# Mutating a nanobody against an alpha/beta fold hydrolase

The surface this nanobody covers, on an alpha/beta fold hydrolase from Enterobacteriaceae, spans strands, helices and loops. It includes a glycine-rich loop with an exposed backbone, a patch of aliphatic side chains and several charged residues.

Target sequence: MNTIYERGASPFIPGFELRDVVLENGIMLRVAIGGSGAPLVMLHGHPQNHVTWRKVAPELAKYYTVILPDLRGYGDSSKPASDETHRPYSKRVMANDIVMLMNALQIQTFSFIGDG

Starting nanobody: QVQLQESGGGLVQAGGSLRLSCAASGTDIYDLGVGWYRQAPGKERELVASIRLQVLTNYADSVKGRFTISRDNAKNTVYLQMNSLKPEDTAVYYCAVAKYGGGRSEEEYDYWGQGTQVTVSS

Predicted structure:
């Protein structure tokens, strides 16, 4: 079963490759991935996308497998409609996307860096 | 000291299959990027397949759908299952591990095996 789709080399982050990962909840996240070693997930803030990490990610990729998702609603990831409650974009929902991403990548333990 | 030992090469008829193994010692490779490269006589060494973490694979277009890279972390070993082999797959196959580099290009692999010969006859 293939939920991870190749999307070629990153045009913005040297040495990184792009993947589209379809989560169990149907959300698709665009992810840039590079490096080797233990997984390190780096989460951008509003209104950015994963390219915000472009200056630091290649250095960290020398020591970690660096994983840079576009959060839902940003960059090239799925953009579900918001409603008046804003629940589709709550911190809990977006954090659950990251848990599902790690499950799809078969990552049980990881470090992370967040913005905001 | 890190050592990589390839095995499983040999002579096979076109259309056949081989499974290459790369057993590592001196370091755990379970989270490290691992690649299989090949070099045919008179040609530059080229990436065949790579794997990062457990499921993040890449394949050269010429082998996509025919070759599968996988790892067995309990045995500290990476495999290359080669199906539907063609004469143009004839090469020495090398296993490489990216311990300190990103493994994005050949130059970023830190450790290399000695290679195993694969010969596909028509």
């Amino acid at each position: 079963m293939n939920t991870i789709y190749e999307r070629g080399a990153s045009p913005f982050i040297p040495g990184f490759e792009l993947r589209d990962v379809v989560l169990e909840n149907g959300i698709m996240l665009r992810v840039a991935i590079g490096g080797s070693g233990a997984p390190l997930v780096m989460l951008h803030g509003h209104p950015q996308n994963h390219v915000t990490w472009r200056k630091v990610a290649p250095e960290l990729a020398k020591y970690y497998t660096v994983i840079l998702p576009d959060l839902r609603g940003y960059g090239d990831s799925s953009k579900p409609a918001s409603d008046e409650t804003h629940r589709p974009y709550s911190k809990r929902v977006m954090a659950n996307d990251i848990v599902m991403l790690m499950n799809a990548l078969q990552i049980q333990t990881f470090s992370f860096i967040g913005d905001g | 000291q890190v050592q990589l030992q390839e095995s499983g090469g040999g002579l096979v008829q076109a259309g056949g299959s081989l499974r290459l193994s790369c057993a590592a010692s001196g370091t755990d490779i379970y989270d490290l990027g691992v690649g299989w490269y090949r070099q045919a006589p008179g040609k530059e060494r080229e990436l065949v397949a790579s794997i990062r973490l457990q499921v993040l694979t890449n394949y050269a277009d010429s082998v996509k759908g025919r070759f599968t890279i996988s790892r067995d972390n309990a045995k500290n070993t990476v495999y290359l299952q080669m199906n539907s082999l063609k004469p143009e797959d004839t090469a020495v196959y090398y296993c490489a591990v990216a311990k300190y580099g990103g493994g994005r290009s050949e130059e970023e692999y830190d450790y290399w095996g000695q290679g195993t010969q694969v010969t596909v006859s028509s």

All structures and outcomes here are computed predictions of binding, not measurements. Residues are numbered sequentially along each chain, without an antibody scheme. Each trial mutates the current lead, the best binder so far, usually in its binding loops (CDRs).

## Trial 1: V55Y, N58L and A98F

Predicted target engagement falls sharply with V55Y, N58L and A98F, and no reliable pose emerges. In the starting binder, Val55 rests against target Ile4, Leu105 and Gln106, Asn58 hydrogen-bonds to Glu17 and Arg19, and the Ala98 backbone bonds to Ser36. Aromatic rings may crowd the interface, and leucine lacks a polar side chain, but these effects cannot be separated.

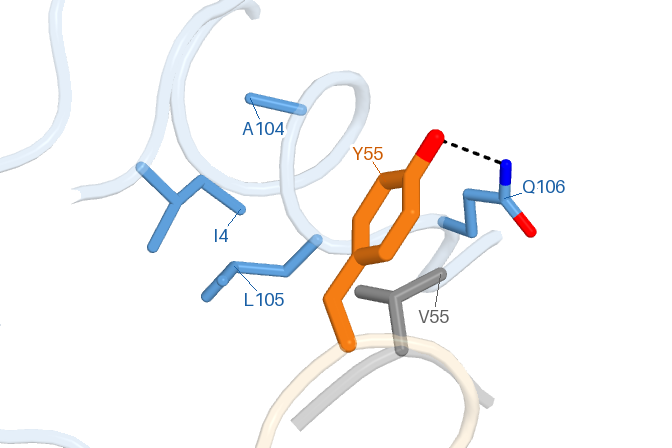
V55Y beside target Ile4, Leu105 and Gln106, with the old side chain gray, the new one orange and target residues blue. Only one of the repeated predictions is pictured each time, with dashes for its possible hydrogen bonds; some don't hold up in repeat predictions, and the text doesn't count them.

## Trial 2: Q54L

Modeled alone, Q54L appears to impair binding severely. Gln54 in CDR2 only grazes target Gln106, yet the mutant cannot be placed with confidence. A polar side chain may be needed, though so light a contact hardly explains the loss.

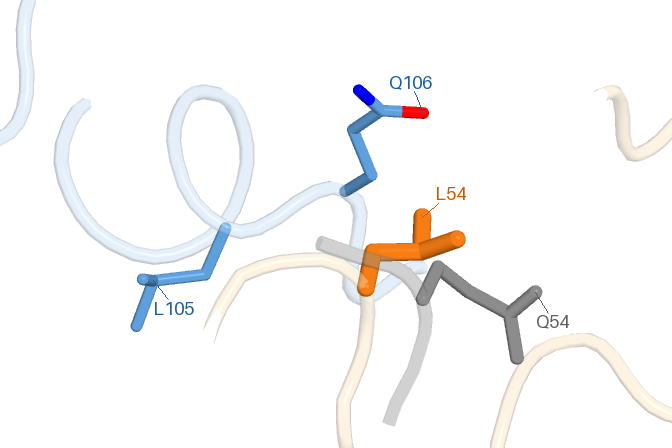
Q54L near target Leu105 and Gln106.

## Trial 3: G33Y and R52M

With G33Y and R52M, the binder is predicted to bind far less tightly, and its placement becomes uncertain. Its Arg52 originally forms a salt bridge with target Glu17 and a hydrogen bond to the Gly35 backbone, neither of which suits methionine. Tyrosine may also be too large where binder Gly33 bonds to target Ser36.

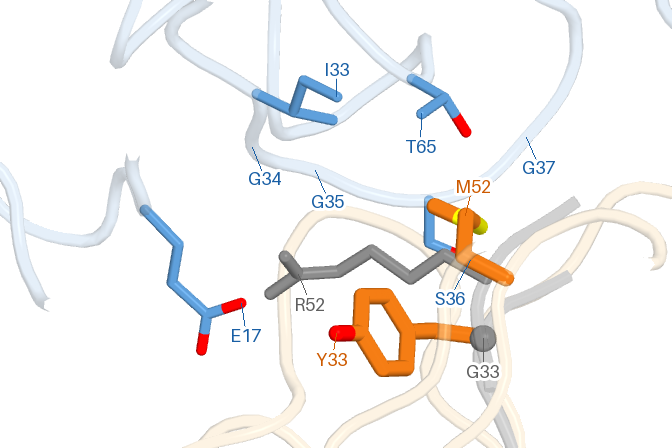
R52M and G33Y overlaid on the earlier pose, near target Glu17, Gly35 and Ser36.

## Trial 4: V34M

In a word, the prediction for V34M is better. Neither valine nor methionine at this CDR1 position touches the target consistently, so the benefit may be indirect, perhaps through support of the loop. V34M is carried forward.

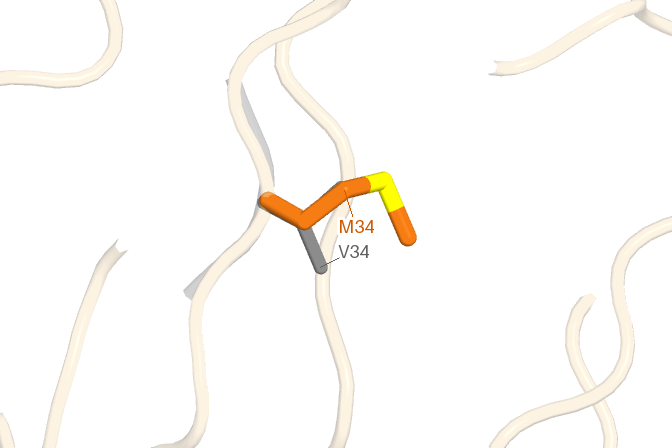
V34M, with no target residue close enough to draw.

## Trial 5: Y100L and G101M

When Y100L and G101M are modeled, the complex is strongly destabilized and has no dependable pose. In the current lead's CDR3, Tyr100 brushes target Lys62, and Gly101 skims Ser36 and Ala61. With so little contact to lose, added bulk or reduced flexibility at position 101 is a plausible cause.

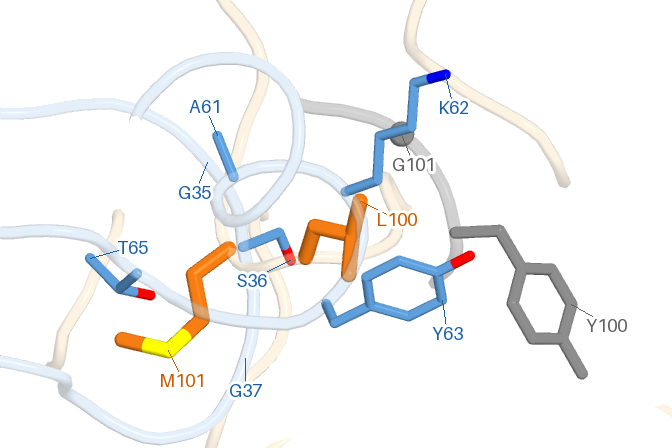
G101M and Y100L overlaid on the earlier pose, near target Ser36, Ala61 and Lys62.

## Trial 6: D31N, G33A and S105R

Introduce D31N, G33A and S105R, and predicted binding improves. Binder Asn31 preserves the backbone bond to target Gly37 and the packing against Gly37 and Ala38, while Ala33 retains the bond to Ser36. Binder Arg105, like the serine, finds no steady partner, and Leu56 gains contact with target Arg19. No single mutation can be credited, and all three are kept.

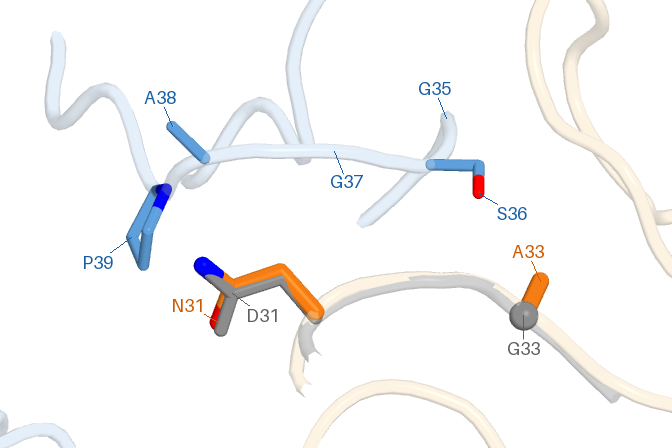
D31N and G33A along target Ser36, Gly37 and Ala38.

## Trial 7: L56E and G102S

The computed effect of L56E and G102S is much weaker engagement, without a trustworthy pose. Binder Leu56 lies against target Ile4, Arg19, Ile33 and Leu105, a largely hydrophobic site where burying a carboxylate is probably costly. Serine could also disturb the backbone bond between binder Gly102 and target Gly35.

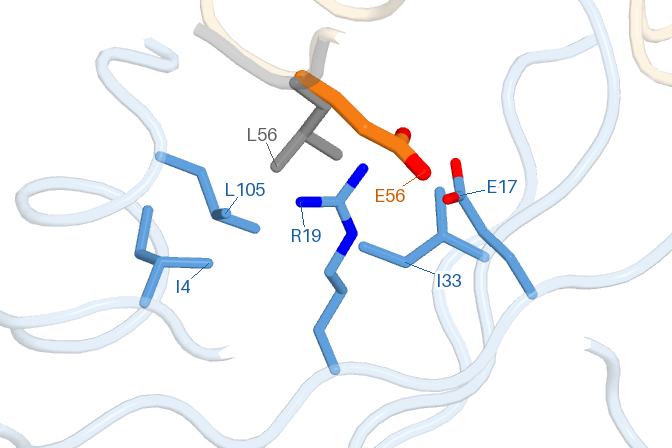
L56E overlaid on the earlier pose, among target Ile4, Arg19, Ile33 and Leu105.

## Trial 8: Y30K and R104H

The modeled pair Y30K and R104H appears to enhance binding. Binder position 30 has no lasting target contact before or after, and His104 sits against target Gly15 as arginine does. Elsewhere, binder Leu53 regains contact with target Pro39, Leu56 leaves Ile4, and Arg52 loses both its Glu17 salt bridge and its Thr65 contact. These shifts do not readily explain the gain. Both mutations join the current lead.

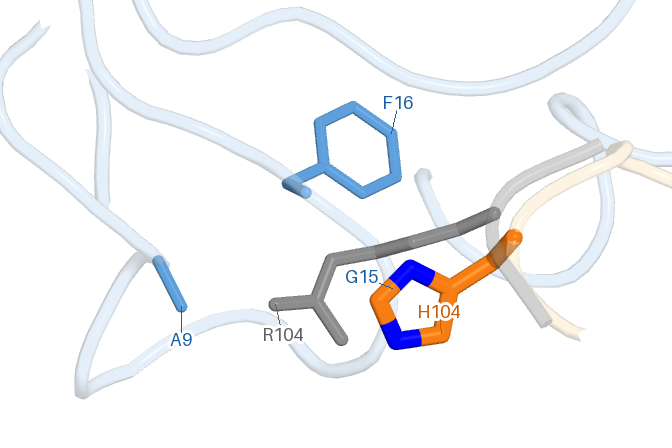
R104H beside target Gly15 and Phe16.

## Trial 9: N58S, K99L and E108S

With N58S, K99L and E108S, the binder is expected to bind about as tightly as before. Its residue 58 switches hydrogen-bond partner from target Glu17 to Glu6, residue 99 still grazes Lys62, and residue 108 has no steady contact. The Arg52 salt bridge returns, while binder His104 leaves target Gly15. The current lead stands.

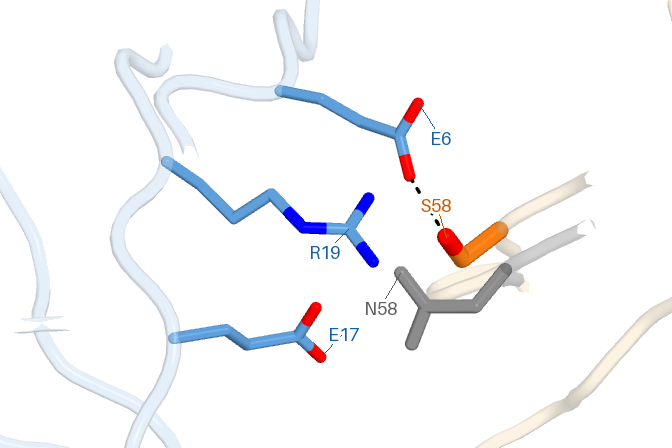
N58S near target Glu6, Glu17 and Arg19.

## Trial 10: V55P, T57H and A98S

The one-word prediction for V55P, T57H and A98S is worse. All three positions keep their contacts, including backbone bonds to target Arg19 and Ser36. Binder Leu53 loses target Pro39, although new contacts form with target Thr65 and Ile4. Proline may strain CDR2, but the cause is not isolated.

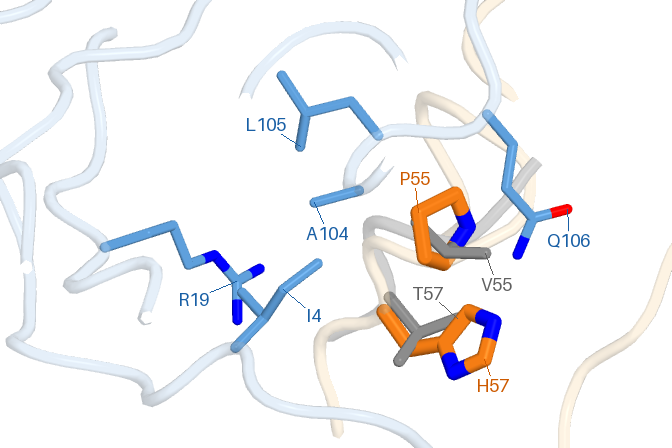
V55P and T57H near target Ile4, Arg19 and Leu105.

## Trial 11: H104R

When the reversion H104R is modeled, the complex is essentially unaffected. Arginine still meets target Gly15, and binder Arg52 recovers its salt bridge to Glu17 without evident benefit. This suggests that Y30K supplies more of the gain in trial 8. His104 stays.

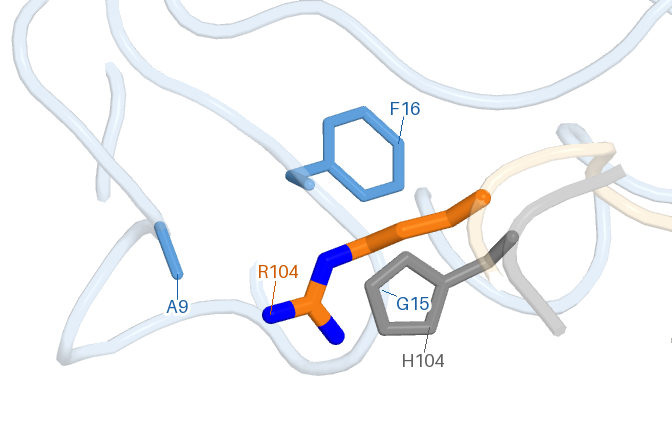
H104R beside target Gly15 and Phe16.

## Trial 12: Y100I

Introduce Y100I, and predicted binding hardly shifts. Isoleucine lightly touches target Tyr63 as well as Lys62, and binder Gly101 gains a backbone bond with Lys62. The aromatic ring seems dispensable, but the mutation is not kept.

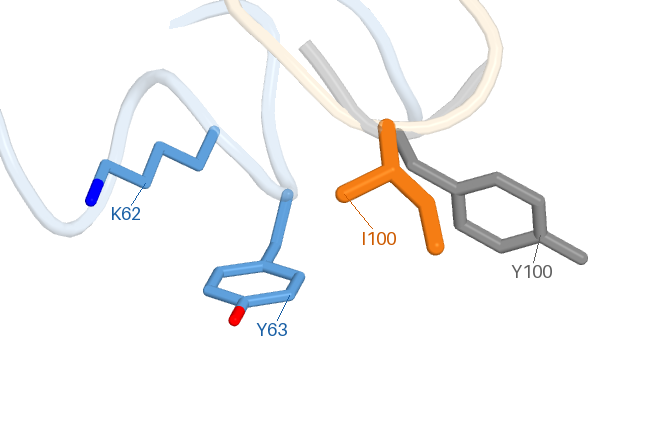
Y100I near target Lys62 and Tyr63.

## Trial 13: A33P, L53I and A98R

Computed engagement is greatly reduced by A33P, L53I and A98R. Proline has no amide hydrogen, and binder position 33 loses its backbone bond to target Ser36, while Arg98 keeps its own. Binder Ile53 still meets target Ile107 but trades Pro39 and Thr65 for Leu105. Either loss could outweigh the contacts that binder Arg52 and Leu56 gain.

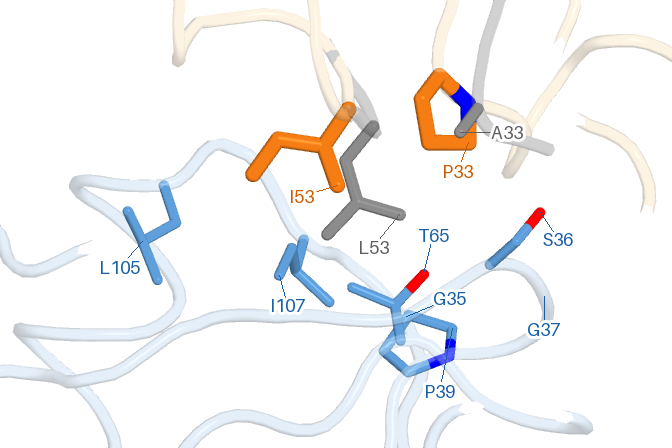
L53I and A33P near target Ser36, Pro39, Thr65 and Ile107.

## Trial 14: R52L, K99L and H104R

Modeled together, R52L, K99L and H104R appear to weaken binding greatly. Binder Leu52 meets target Ser36 and Thr65 instead of Gly34 and Gly35. Binder Ala33 and Ala98 lose their bonds to Ser36, and Asn58 its bond to Glu17, although Gly101 now bonds to Ser36 and Arg104 pairs with Glu17. Since K99L and H104R are tolerated in other trials, R52L is the likeliest cause.

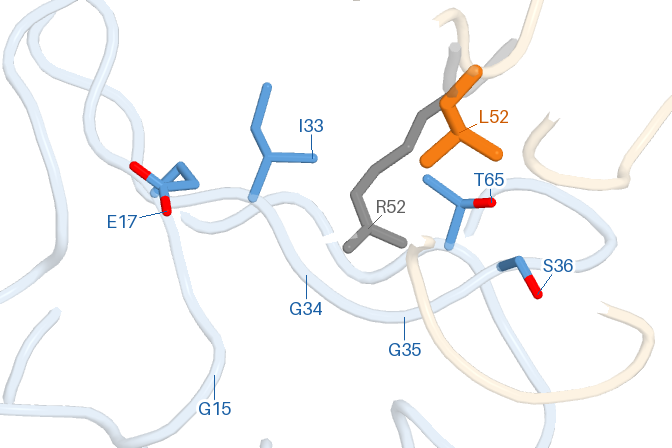
R52L near target Gly34, Gly35, Ser36 and Thr65.

## Trial 15: L56A, G101P and G102S

With L56A, G101P and G102S, predicted binding is far weaker and the pose is unresolved. Alanine probably cannot fill the space Leu56 occupies against target Ile33 and Leu105. The two binder glycines only skim the target around Ser36, Ala61 and Lys62, but may permit a turn that other residues resist.

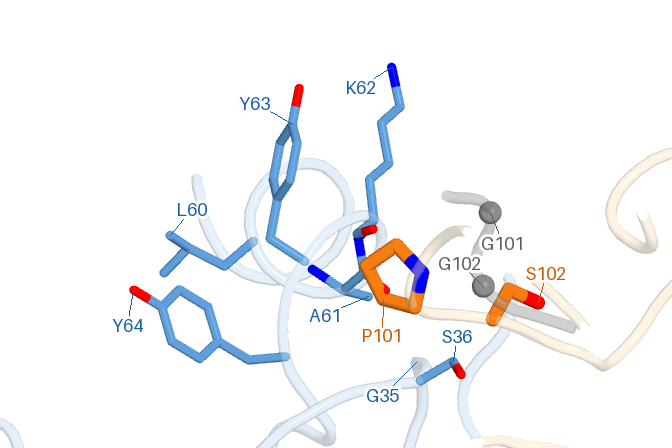
G101P and G102S overlaid on the earlier pose, near target Ser36, Ala61 and Lys62.

## Trial 16: N58S

For N58S alone, the prediction is neutral. The hydrogen bond to target Glu17 gives way to glancing contacts with Glu6, Glu17 and Arg19. That bond seems to add little, perhaps because water competes for it. Asn58 stays.

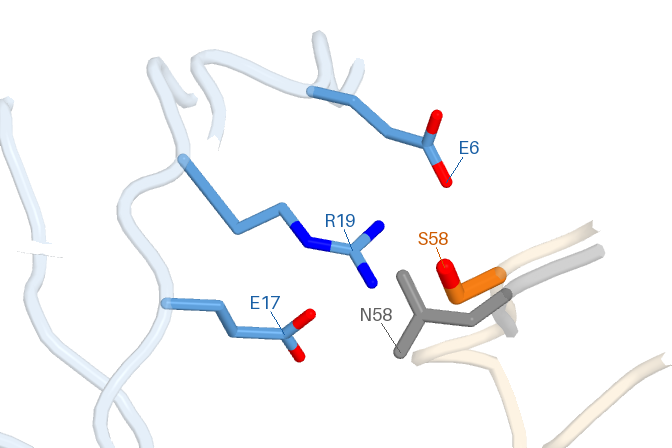
N58S beside target Glu6, Glu17 and Arg19.

## Trial 17: A33G, L53I and G102T

When A33G, L53I and G102T are modeled, the complex is heavily destabilized. Binder Gly33 keeps the bond to target Ser36 but loses the packing, and Ile53 again leaves Pro39 and Thr65. Binder Thr102 moves onto target Gly15, Phe16 and Glu17 as CDR3 contacts rearrange, and Thr57 loses its bond to Arg19. Branching next to the backbone may fit poorly at positions 53 and 102, though neither is tested alone.

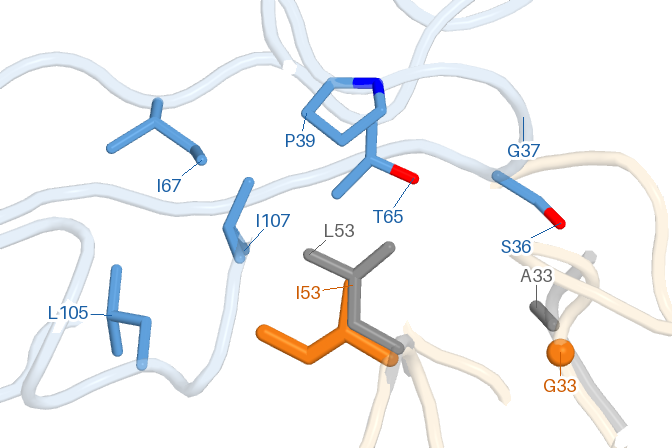
L53I and A33G near target Ser36, Pro39, Thr65 and Ile107.

## The final design and what the target wants

The best design comes from trial 8. It carries Y30K, D31N, G33A, V34M and R104H, and is predicted to bind far better than the starting nanobody, with a confidently modeled interface.

Final sequence: QVQLQESGGGLVQAGGSLRLSCAASGTDIKNLAMGWYRQAPGKERELVASIRLQVLTNYADSVKGRFTISRDNAKNTVYLQMNSLKPEDTAVYYCAVAKYGGGHREEEYDYWGQGTQVTVSS

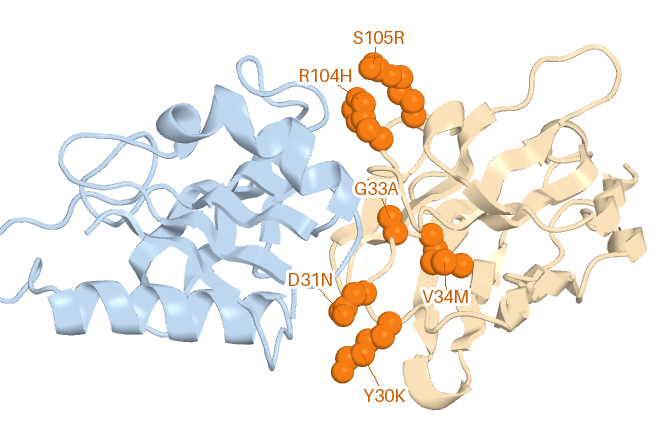
The final complex, with the target pale blue, the binder pale orange and side chains that differ from the start as orange spheres.

The predictions favor a binder that holds the target's glycine-rich loop through backbone hydrogen bonds, from Asn31 to Gly37 and from Ala33 and Ala98 to Ser36. Small residues at 33 and 98 appear to suit this close approach. Arginine is favored at 52, apparently more for its bond to target Gly35 than for a salt bridge.

They also favor aliphatic side chains in CDR2: Leu53 against target Pro39, Thr65 and Ile107, Val55 against Ile4 and Leu105, and Leu56 against Ile33 and Leu105. Alongside them, Gln54 is preferred to leucine, and the Thr57 backbone bonds to target Arg19. Binder Met34, and probably Lys30, help without steady contact, while positions 58, 99, 100, 104 and 108 tolerate some change.

The predictions argue against charge or truncation at 56, isoleucine at 53, proline at 33 or 55, bulk at 33 or 98, and replacing Gly101 or Gly102. Each of these warnings rests on combined mutations, so the individual costs remain uncertain.